User: A lone tryptophan sits on the first helix of my target, with hydrophobic and charged side chains around it. The protein is a bacterial member of the ferric uptake regulator (Fur) family, and I have a 93-residue minibinder for that site.

Target: MVLDLLWMEKSHLSARDIFEKLNSRGRSIGHTSVYQNLEALQSAGVIECLDRANGRLYGYRSDPHSHLTCLDSGEIEDIDVELPQDLLDQIQQRTGFRIESYTLQLNGRRLLER

Starting binder: SEAMYERIDGMSDEERRELLRESIRELRRVIEEEGASPSFRRYFDQMVEAVERGDYAAALRKTMRQLDLTRRKRIRELLASIGYVLYLRVVNQ

Predicted complex (target, then binder):
């Protein structure tokens, strides 16, 4: 199943990667069926679709959440990060907006082990 | 598992609806008997409410959130069955 694969991988995959992984596991699934299922899931808000330089990537989480992109590999990880409340308070004070949600989009490289 | 997907693929719509109801009932029983976090209980209730109103995409989203909150094998097996039935309704609409 497309959704199960995305959940198990915990990563962001292209439709081609999904097709290849499903068929390598002995599933005989057509190219069109993979794309149609991804479109239906995305349109229904079940999965997310991210546009990147090398094409569209799909991730299993559709709730608001944060991403960490590895600049060396292009891999995208879902992360859960909460900003300190005092930082959020400062932003609200300066902007006059009540913040109802936020996400972080982080780009970085793996730290060298010391 | 593949065996579960194949079994459900072979079910009629009525059999899938009954499986969905039975799986939700059993999951509720496990939650009541063994406990669950407040967040898990909230997503479970939201999933049930979405199923009752026929919003299968919303129900599926809440099912996925529950899967993220538990490592318990029995609970995950019930959520996988629920999720697959809901998935089939979303993608076949």
């Amino acid at each position: 199943m497309v959704l199960d694969l995305l959940w198990m991988e915990k990563s962001h995959l292209s439709a081609r990667d999904i097709f290849e992984k499903l068929n390598s596991r002995g599933r005989s699934i057509g190219h069109t069926s993979v794309y149609q299922n991804l479109e239906a899931l995305q349109s229904a808000g079940v999965i997310e679709c991210l546009d990147r330089a090398n094409g569209r990537l799909y991730g299993y989480r559709s709730d608001p959440h944060s991403h960490l992109t590895c600049l060396d590999s292009g891999e995208i990880e879902d992360i859960d990060v909460e900003l300190p409340q005092d930082l959020l308070d400062q932003i609200q004070q300066r902007t006059g907006f009540r913040i109802e949600s936020y996400t972080l989009q982080l780009n970085g490289r793996r730290l060298l082990e010391r | 598992s593949e065996a579960m997907y194949e079994r459900i693929d072979g079910m009629s719509d009525e059999e899938r609806r009954e499986l969905l109801r039975e799986s939700i009932r059993e999951l509720r029983r496990v939650i009541e008997e063994e406990g669950a976090s407040p967040s898990f209980r909230r997503y479970f209730d939201q999933m049930v409410e979405a199923v009752e109103r026929g919003d299968y995409a919303a129900a599926l989203r809440k099912t996925m959130r529950q899967l993220d909150l538990t490592r318990r094998k029995r609970i995950r097996e019930l959520l996988a069955s629920i999720g697959y039935v809901l998935y089939l309704r979303v993608v076949n609409q």

How do the two meet?

Model: Binder helix 4 lies across the target's L3, W7 and V46 and reaches its loop at Y60 to D63. Helix 5 covers the target's M1, N37 and L41, while helix 1 reaches its D4 and R27. Every structure and every effect on binding here is computed, and none is measured.

User: The first trial makes three binder edits: A to I at position 57, R to Q at position 65 and Y to I at position 87. On the target, A57 touches A44, R65 pairs with D63, and Y87 rests on M1, L3 and L41 while hydrogen bonding to N37. What happens?

Model: The variant comes out far behind in the prediction, with no reliable placement on the target. Crowding, a lost salt bridge or the missing ring could each contribute, but their effects cannot be separated. The starting design remains the current lead.

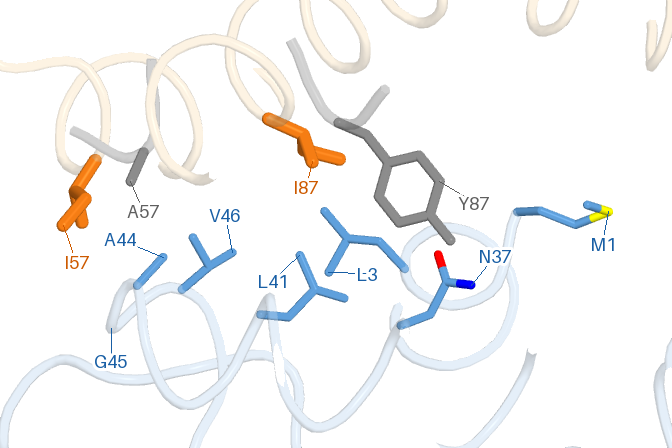
Y to I at position 87 and A to I at position 57, with old side chains gray, new ones orange, and target residues including L3, L41 and A44 blue. Here and below, any dashes link polar atoms that lie close in one sampled model; the discussion ignores those that don't recur across predictions.

User: What about V to T at position 91? The valine sits against the target's N37, A40 and L41.

Model: Predicted binding is essentially unchanged, so the edit is not kept. Threonine touches the same three residues, and binder Q93 gains a hydrogen bond to target N37. Valine and threonine have similar branched shapes, and this partly polar spot seems to accept either.

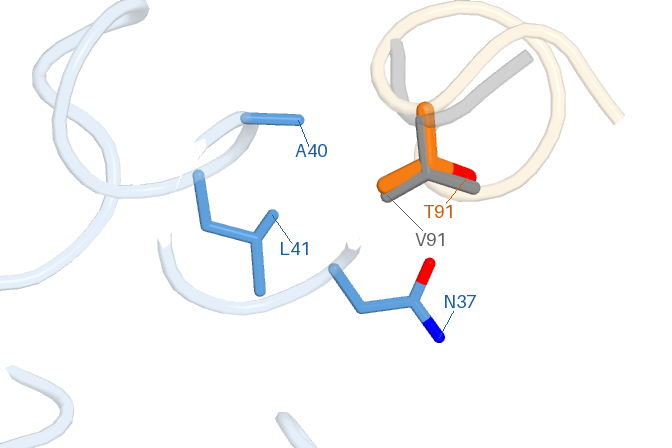
V to T at position 91, beside target N37, A40 and L41.

User: Suppose that same edit comes with D to R at position 68 and Y to F at position 87. D68 hydrogen bonds to the target's W7 and Y60 and pairs with its K10, while Y87 has its hydrophobic contacts and its bond to target N37.

Model: This combination comes out ahead in the prediction, and all three edits enter the current lead. R68 lies against the target's Y60 and R61 and, despite the latter's like charge, forms a salt bridge with target D63, which binder R65 gives up. F87 keeps the ring's hydrophobic contacts, T91 touches target N37 and L41, and binder Q93 now supplies the bond to N37. This trial alone cannot assign the credit.

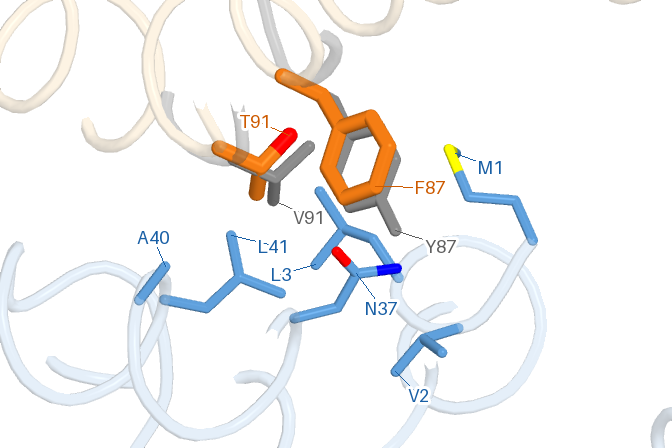
Y to F at position 87 and V to T at position 91, with target M1, L3, N37 and L41.

User: T91 now touches the target's N37 and L41. How does T to L at position 91 fare?

Model: It is much less likely to bind, by the model. Leucine touches only N37, and the binder shifts, separating its R68 from target D63 and its F87 from target M1. Since valine and threonine both fit, the longer leucine probably needs more room than there is.

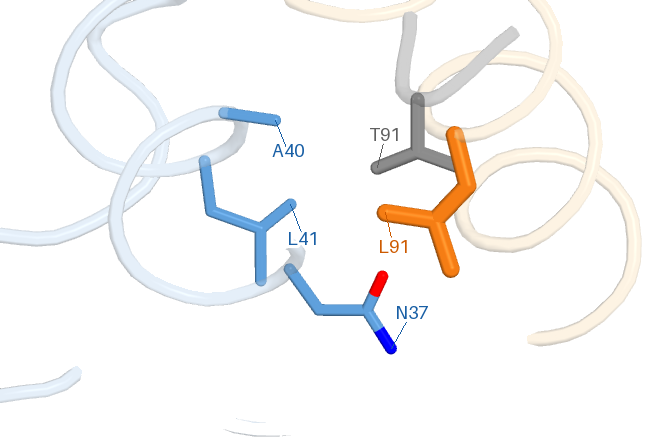
T to L at position 91, near target N37, A40 and L41.

User: And E to R at position 22, on helix 2, where the glutamate has no lasting contact with the target?

Model: The prediction stays about level, and E22 is retained. Arginine finds no partner either, so the charge reversal is probably too remote to matter.

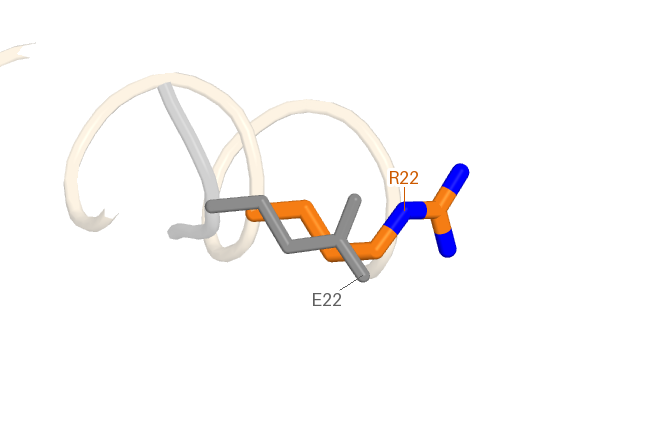
E to R at position 22, with no target residue near enough to draw.

User: Take E to A at position 2, M to A at position 64 and R to Q at position 68 together. On the target, E2 pairs with R27, M64 contacts L3 and Y60, and R68 meets Y60, R61 and D63.

Model: Together they are predicted to diminish binding severely, and no dependable complex emerges. Losing salt bridges and hydrophobic contact at once may leave too little to position the binder, though no single edit can be blamed.

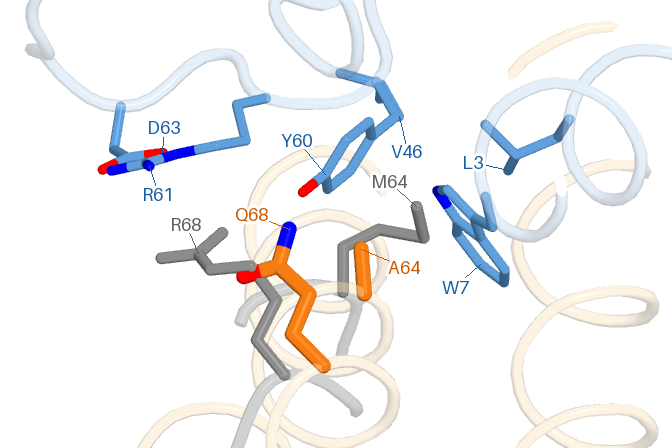
R to Q at position 68 and M to A at position 64, with target L3, W7, Y60 and D63.

User: What does R to A at position 68 do alone, given the arginine's contacts with target Y60, R61 and D63?

Model: It falls behind in the prediction, so R68 stays. Alanine only grazes the target's W7 and Y60. The position seems to benefit from a side chain long enough to lie along the loop and bring a positive charge to D63.

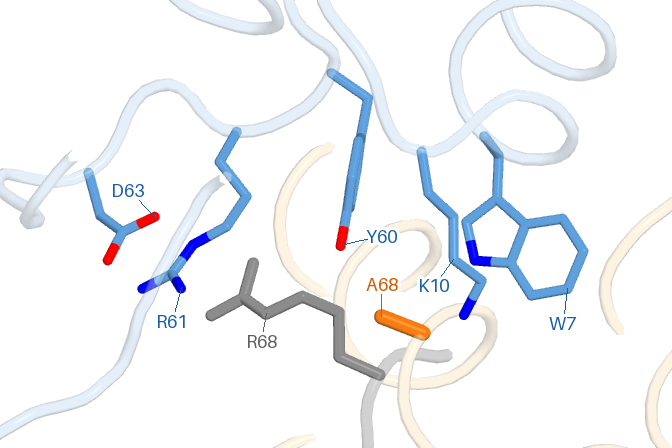
R to A at position 68, among target W7, K10, Y60, R61 and D63.

User: Binder L60 nestles against the target's L3 and V46. What comes of L to F at position 60?

Model: By the model, binding becomes far less likely, and the binder's placement is too uncertain to read contacts from. Phenylalanine is also hydrophobic, so the likely trouble is shape: a broad, rigid ring in a space that suits leucine.

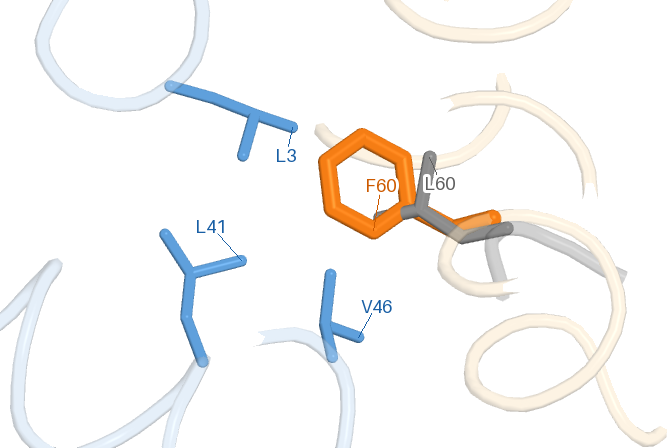
L to F at position 60, overlaid on the earlier design's pose, with target L3, L41 and V46.

User: Next door is R to Q at position 61. This binder arginine hydrogen bonds to the backbone of target A44 and leans on G45 and V46.

Model: A large loss of binding is predicted. Glutamine bonds to the backbone of target G45 instead and still touches V46. Arginine may suit the end of this target helix, where exposed carbonyl oxygens welcome a positive charge, but the modest contact changes do not fully explain so large a drop.

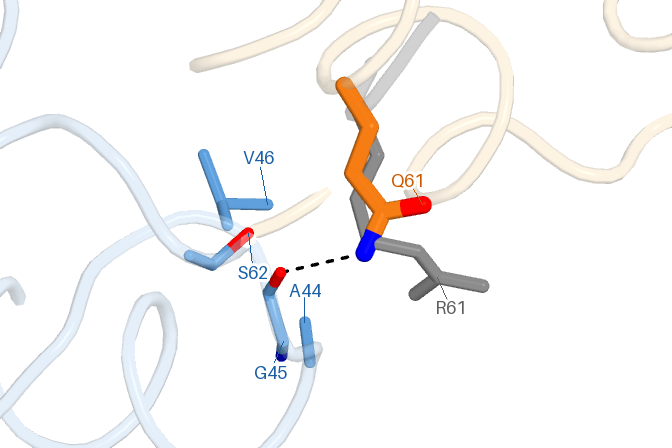
R to Q at position 61, beside target A44, G45, V46 and S62.

User: On helix 1, Y5 touches the target's M1 and D4 and hydrogen bonds to the latter. What about Y to K at position 5?

Model: That lands far behind the current lead in the prediction, even though lysine forms a salt bridge with D4. The contacts give no clear reason. Possibly a positive charge sits poorly so near the target's R27.

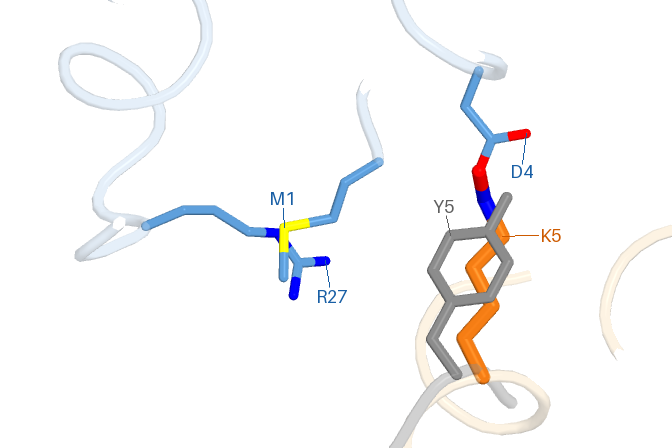
Y to K at position 5, with target M1, D4 and R27.

User: Back at the leucine that meets target L3 and V46, how does L to N at position 60 do?

Model: It is predicted to diminish binding sharply, leaving no well-defined complex. Asparagine is near leucine in size but polar, a poor match for hydrocarbon side chains. Along with the phenylalanine result, this suggests that both shape and hydrophobicity matter, and L60 stays.

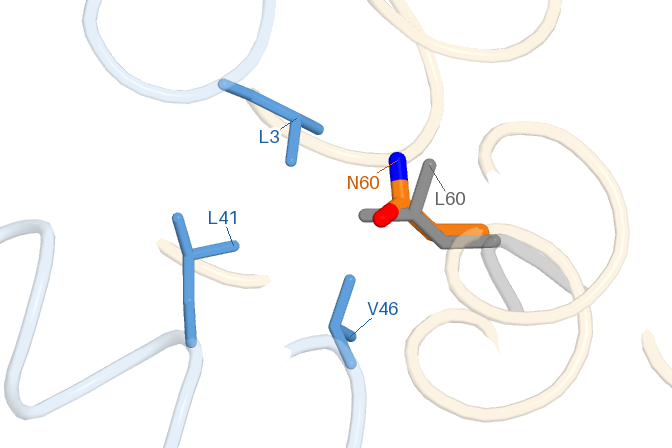
L to N at position 60, superimposed on the earlier design's pose, with target L3, L41 and V46.

User: F87 covers the target's M1, L3 and L41. Does F to Y at position 87, restoring the original residue, change anything?

Model: The two are roughly tied in the prediction, and the current lead keeps phenylalanine. Tyrosine holds the same contacts and regains its hydrogen bond to target N37, while binder Q93 loses its own, perhaps an even trade. With threonine at 91 also neutral alone, the earlier three-edit gain most likely comes from R68.

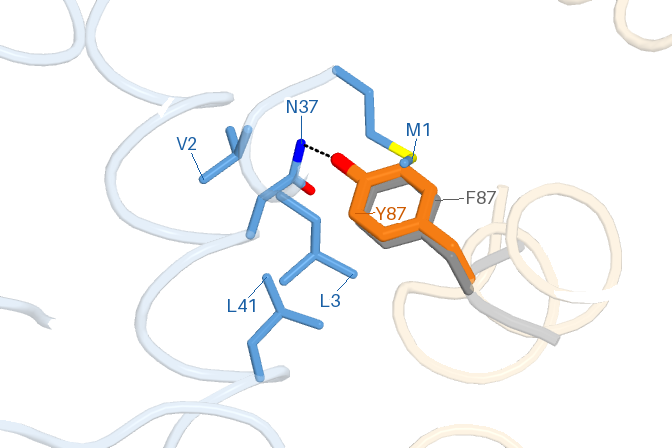
F to Y at position 87, against target M1, L3, N37 and L41.

User: What about Y to Q at position 5, again replacing the tyrosine that touches target M1 and bonds to D4?

Model: This edit is predicted to boost binding and joins the current lead. Glutamine keeps the hydrogen bond to D4 without the ring's packing, so the ring appears dispensable. Given the lysine result, a neutral hydrogen bond donor seems preferred, although the contacts do not show why glutamine beats tyrosine.

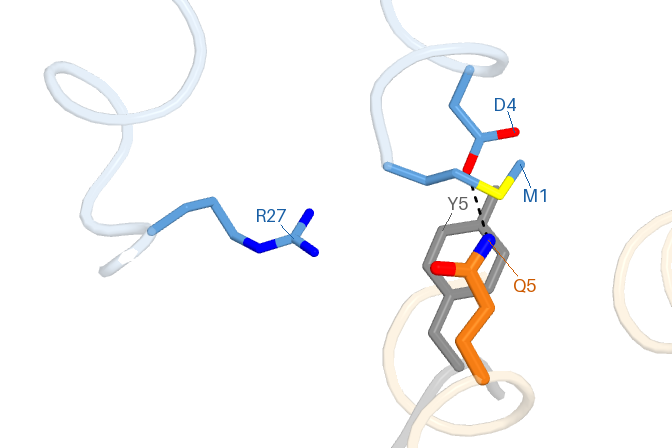
Y to Q at position 5, near target M1, D4 and R27.

User: Binder R65, on helix 4, now just brushes the target's D63. How does R to F at position 65 turn out?

Model: It comes out behind in the prediction, so the arginine remains. Phenylalanine does settle against D63, but a nonpolar ring is probably a poorer neighbor for that carboxylate than a positive charge, even a loosely placed one.

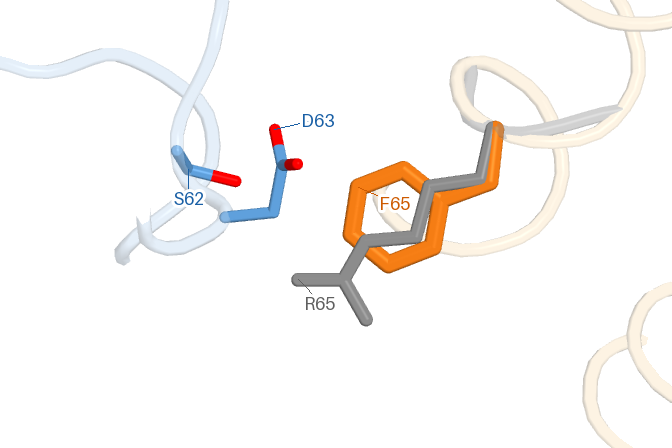
R to F at position 65, beside target S62 and D63.

User: G83, on helix 5, makes no consistent contact with the target. What follows from G to K at position 83?

Model: The design is more likely to bind, by the model, and K83 is carried forward. Lysine lies across the target's M1 and L3 and forms a salt bridge with its D4. Its hydrocarbon stem and charged tip plausibly suit a hydrophobic patch with an acidic edge, which glycine has no side chain to reach.

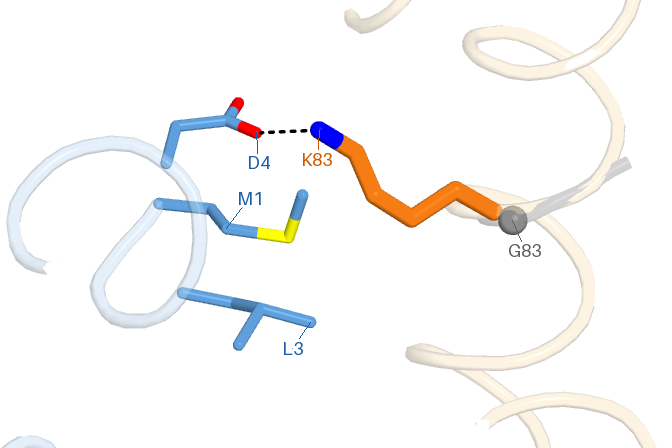
G to K at position 83, with target M1, L3 and D4.

User: On the same helix, R76 makes glancing contact with target W7. What about R to K at position 76?

Model: Predicted binding holds about steady, and the current lead keeps R76. Lysine has no persistent contact with the target, which suggests that the light touch on W7 contributes little.

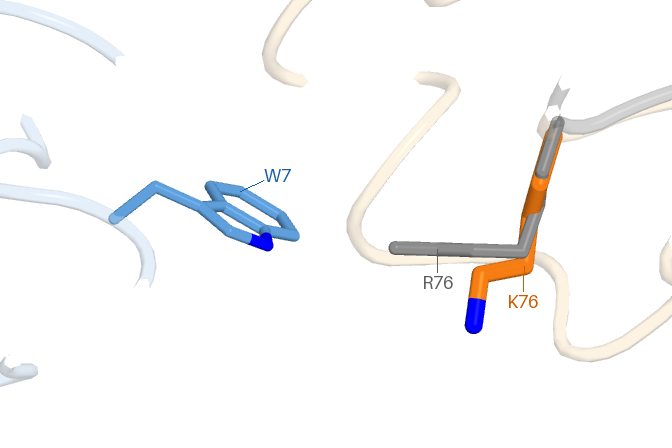
R to K at position 76, near target W7.

User: And K to I at position 83, replacing the lysine that spans target M1 and L3 and pairs with D4?

Model: The model makes this variant less likely to bind, so K83 stays. Isoleucine does not reliably reach the target. Meanwhile binder L60 loses target L3, and binder M64 trades target W7 for V46. Hydrophobicity alone seems unable to replace lysine's length and charge.

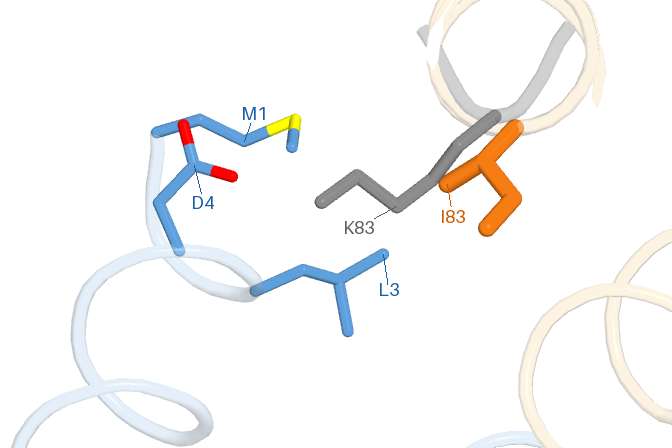
K to I at position 83, beside target M1, L3 and D4.

User: Consider R to Y at position 65, K to W at position 83 and Y to W at position 84 together. R65 rests on target D63, K83 meets target M1, L3 and D4, and Y84 touches target M1.

Model: The set trails the current lead by a wide margin in the prediction, with no trustworthy arrangement of the two proteins. Bulky rings may crowd the interface, and the target's D4 and D63 each lose a positive neighbor, but the trial cannot tell these causes apart.

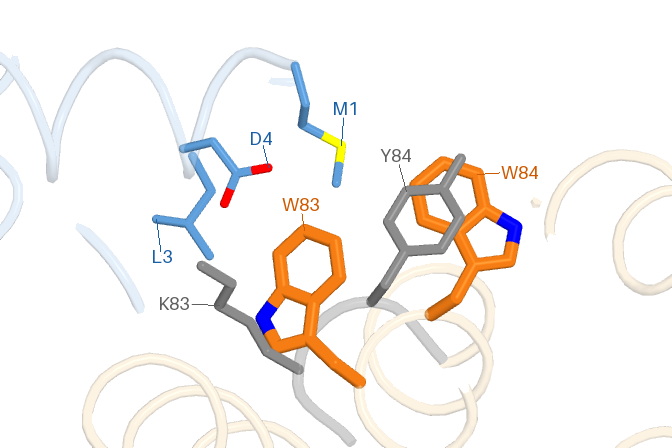
K to W at position 83 and Y to W at position 84, with target M1, L3 and D4.

User: Which design is best overall, and what does this target want from a binder?

Model: The best carries Y to Q at position 5, D to R at position 68, G to K at position 83, Y to F at position 87 and V to T at position 91. It comes out far ahead of the start in the prediction, with a confidently modelled interface.

Final binder: SEAMQERIDGMSDEERRELLRESIRELRRVIEEEGASPSFRRYFDQMVEAVERGDYAAALRKTMRQLRLTRRKRIRELLASIKYVLFLRVTNQ

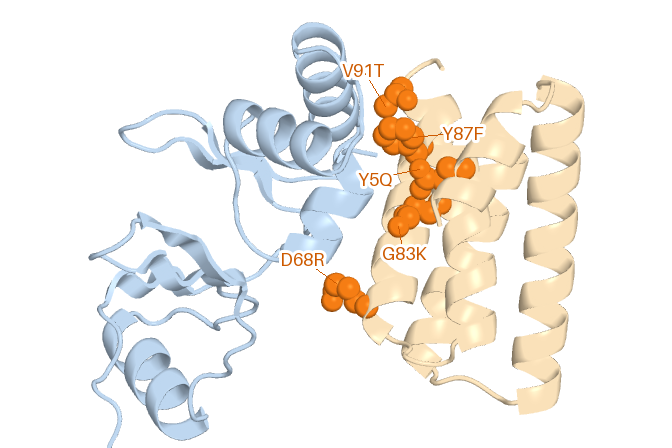
The whole final complex, with the target pale blue, the binder pale orange and the side chains that differ from the start as orange spheres.

The predictions favor a closely fitted hydrophobic center: leucine at binder position 60 against target L3 and V46, phenylalanine or tyrosine at 87 over target M1 and L41, and a small branched residue at 91. Binder M64 and L67 cover target W7, though neither is tested alone.

Around that center, they favor long, positive side chains: arginine at 61 for the backbone of target A44, arginines at 65 and 68 near target D63, and lysine at 83 for target D4. Position 5 does best with neutral glutamine bonding to that same aspartate.

They weigh against phenylalanine or asparagine at 60, leucine at 91, lysine at 5, and trading those positive side chains for uncharged ones.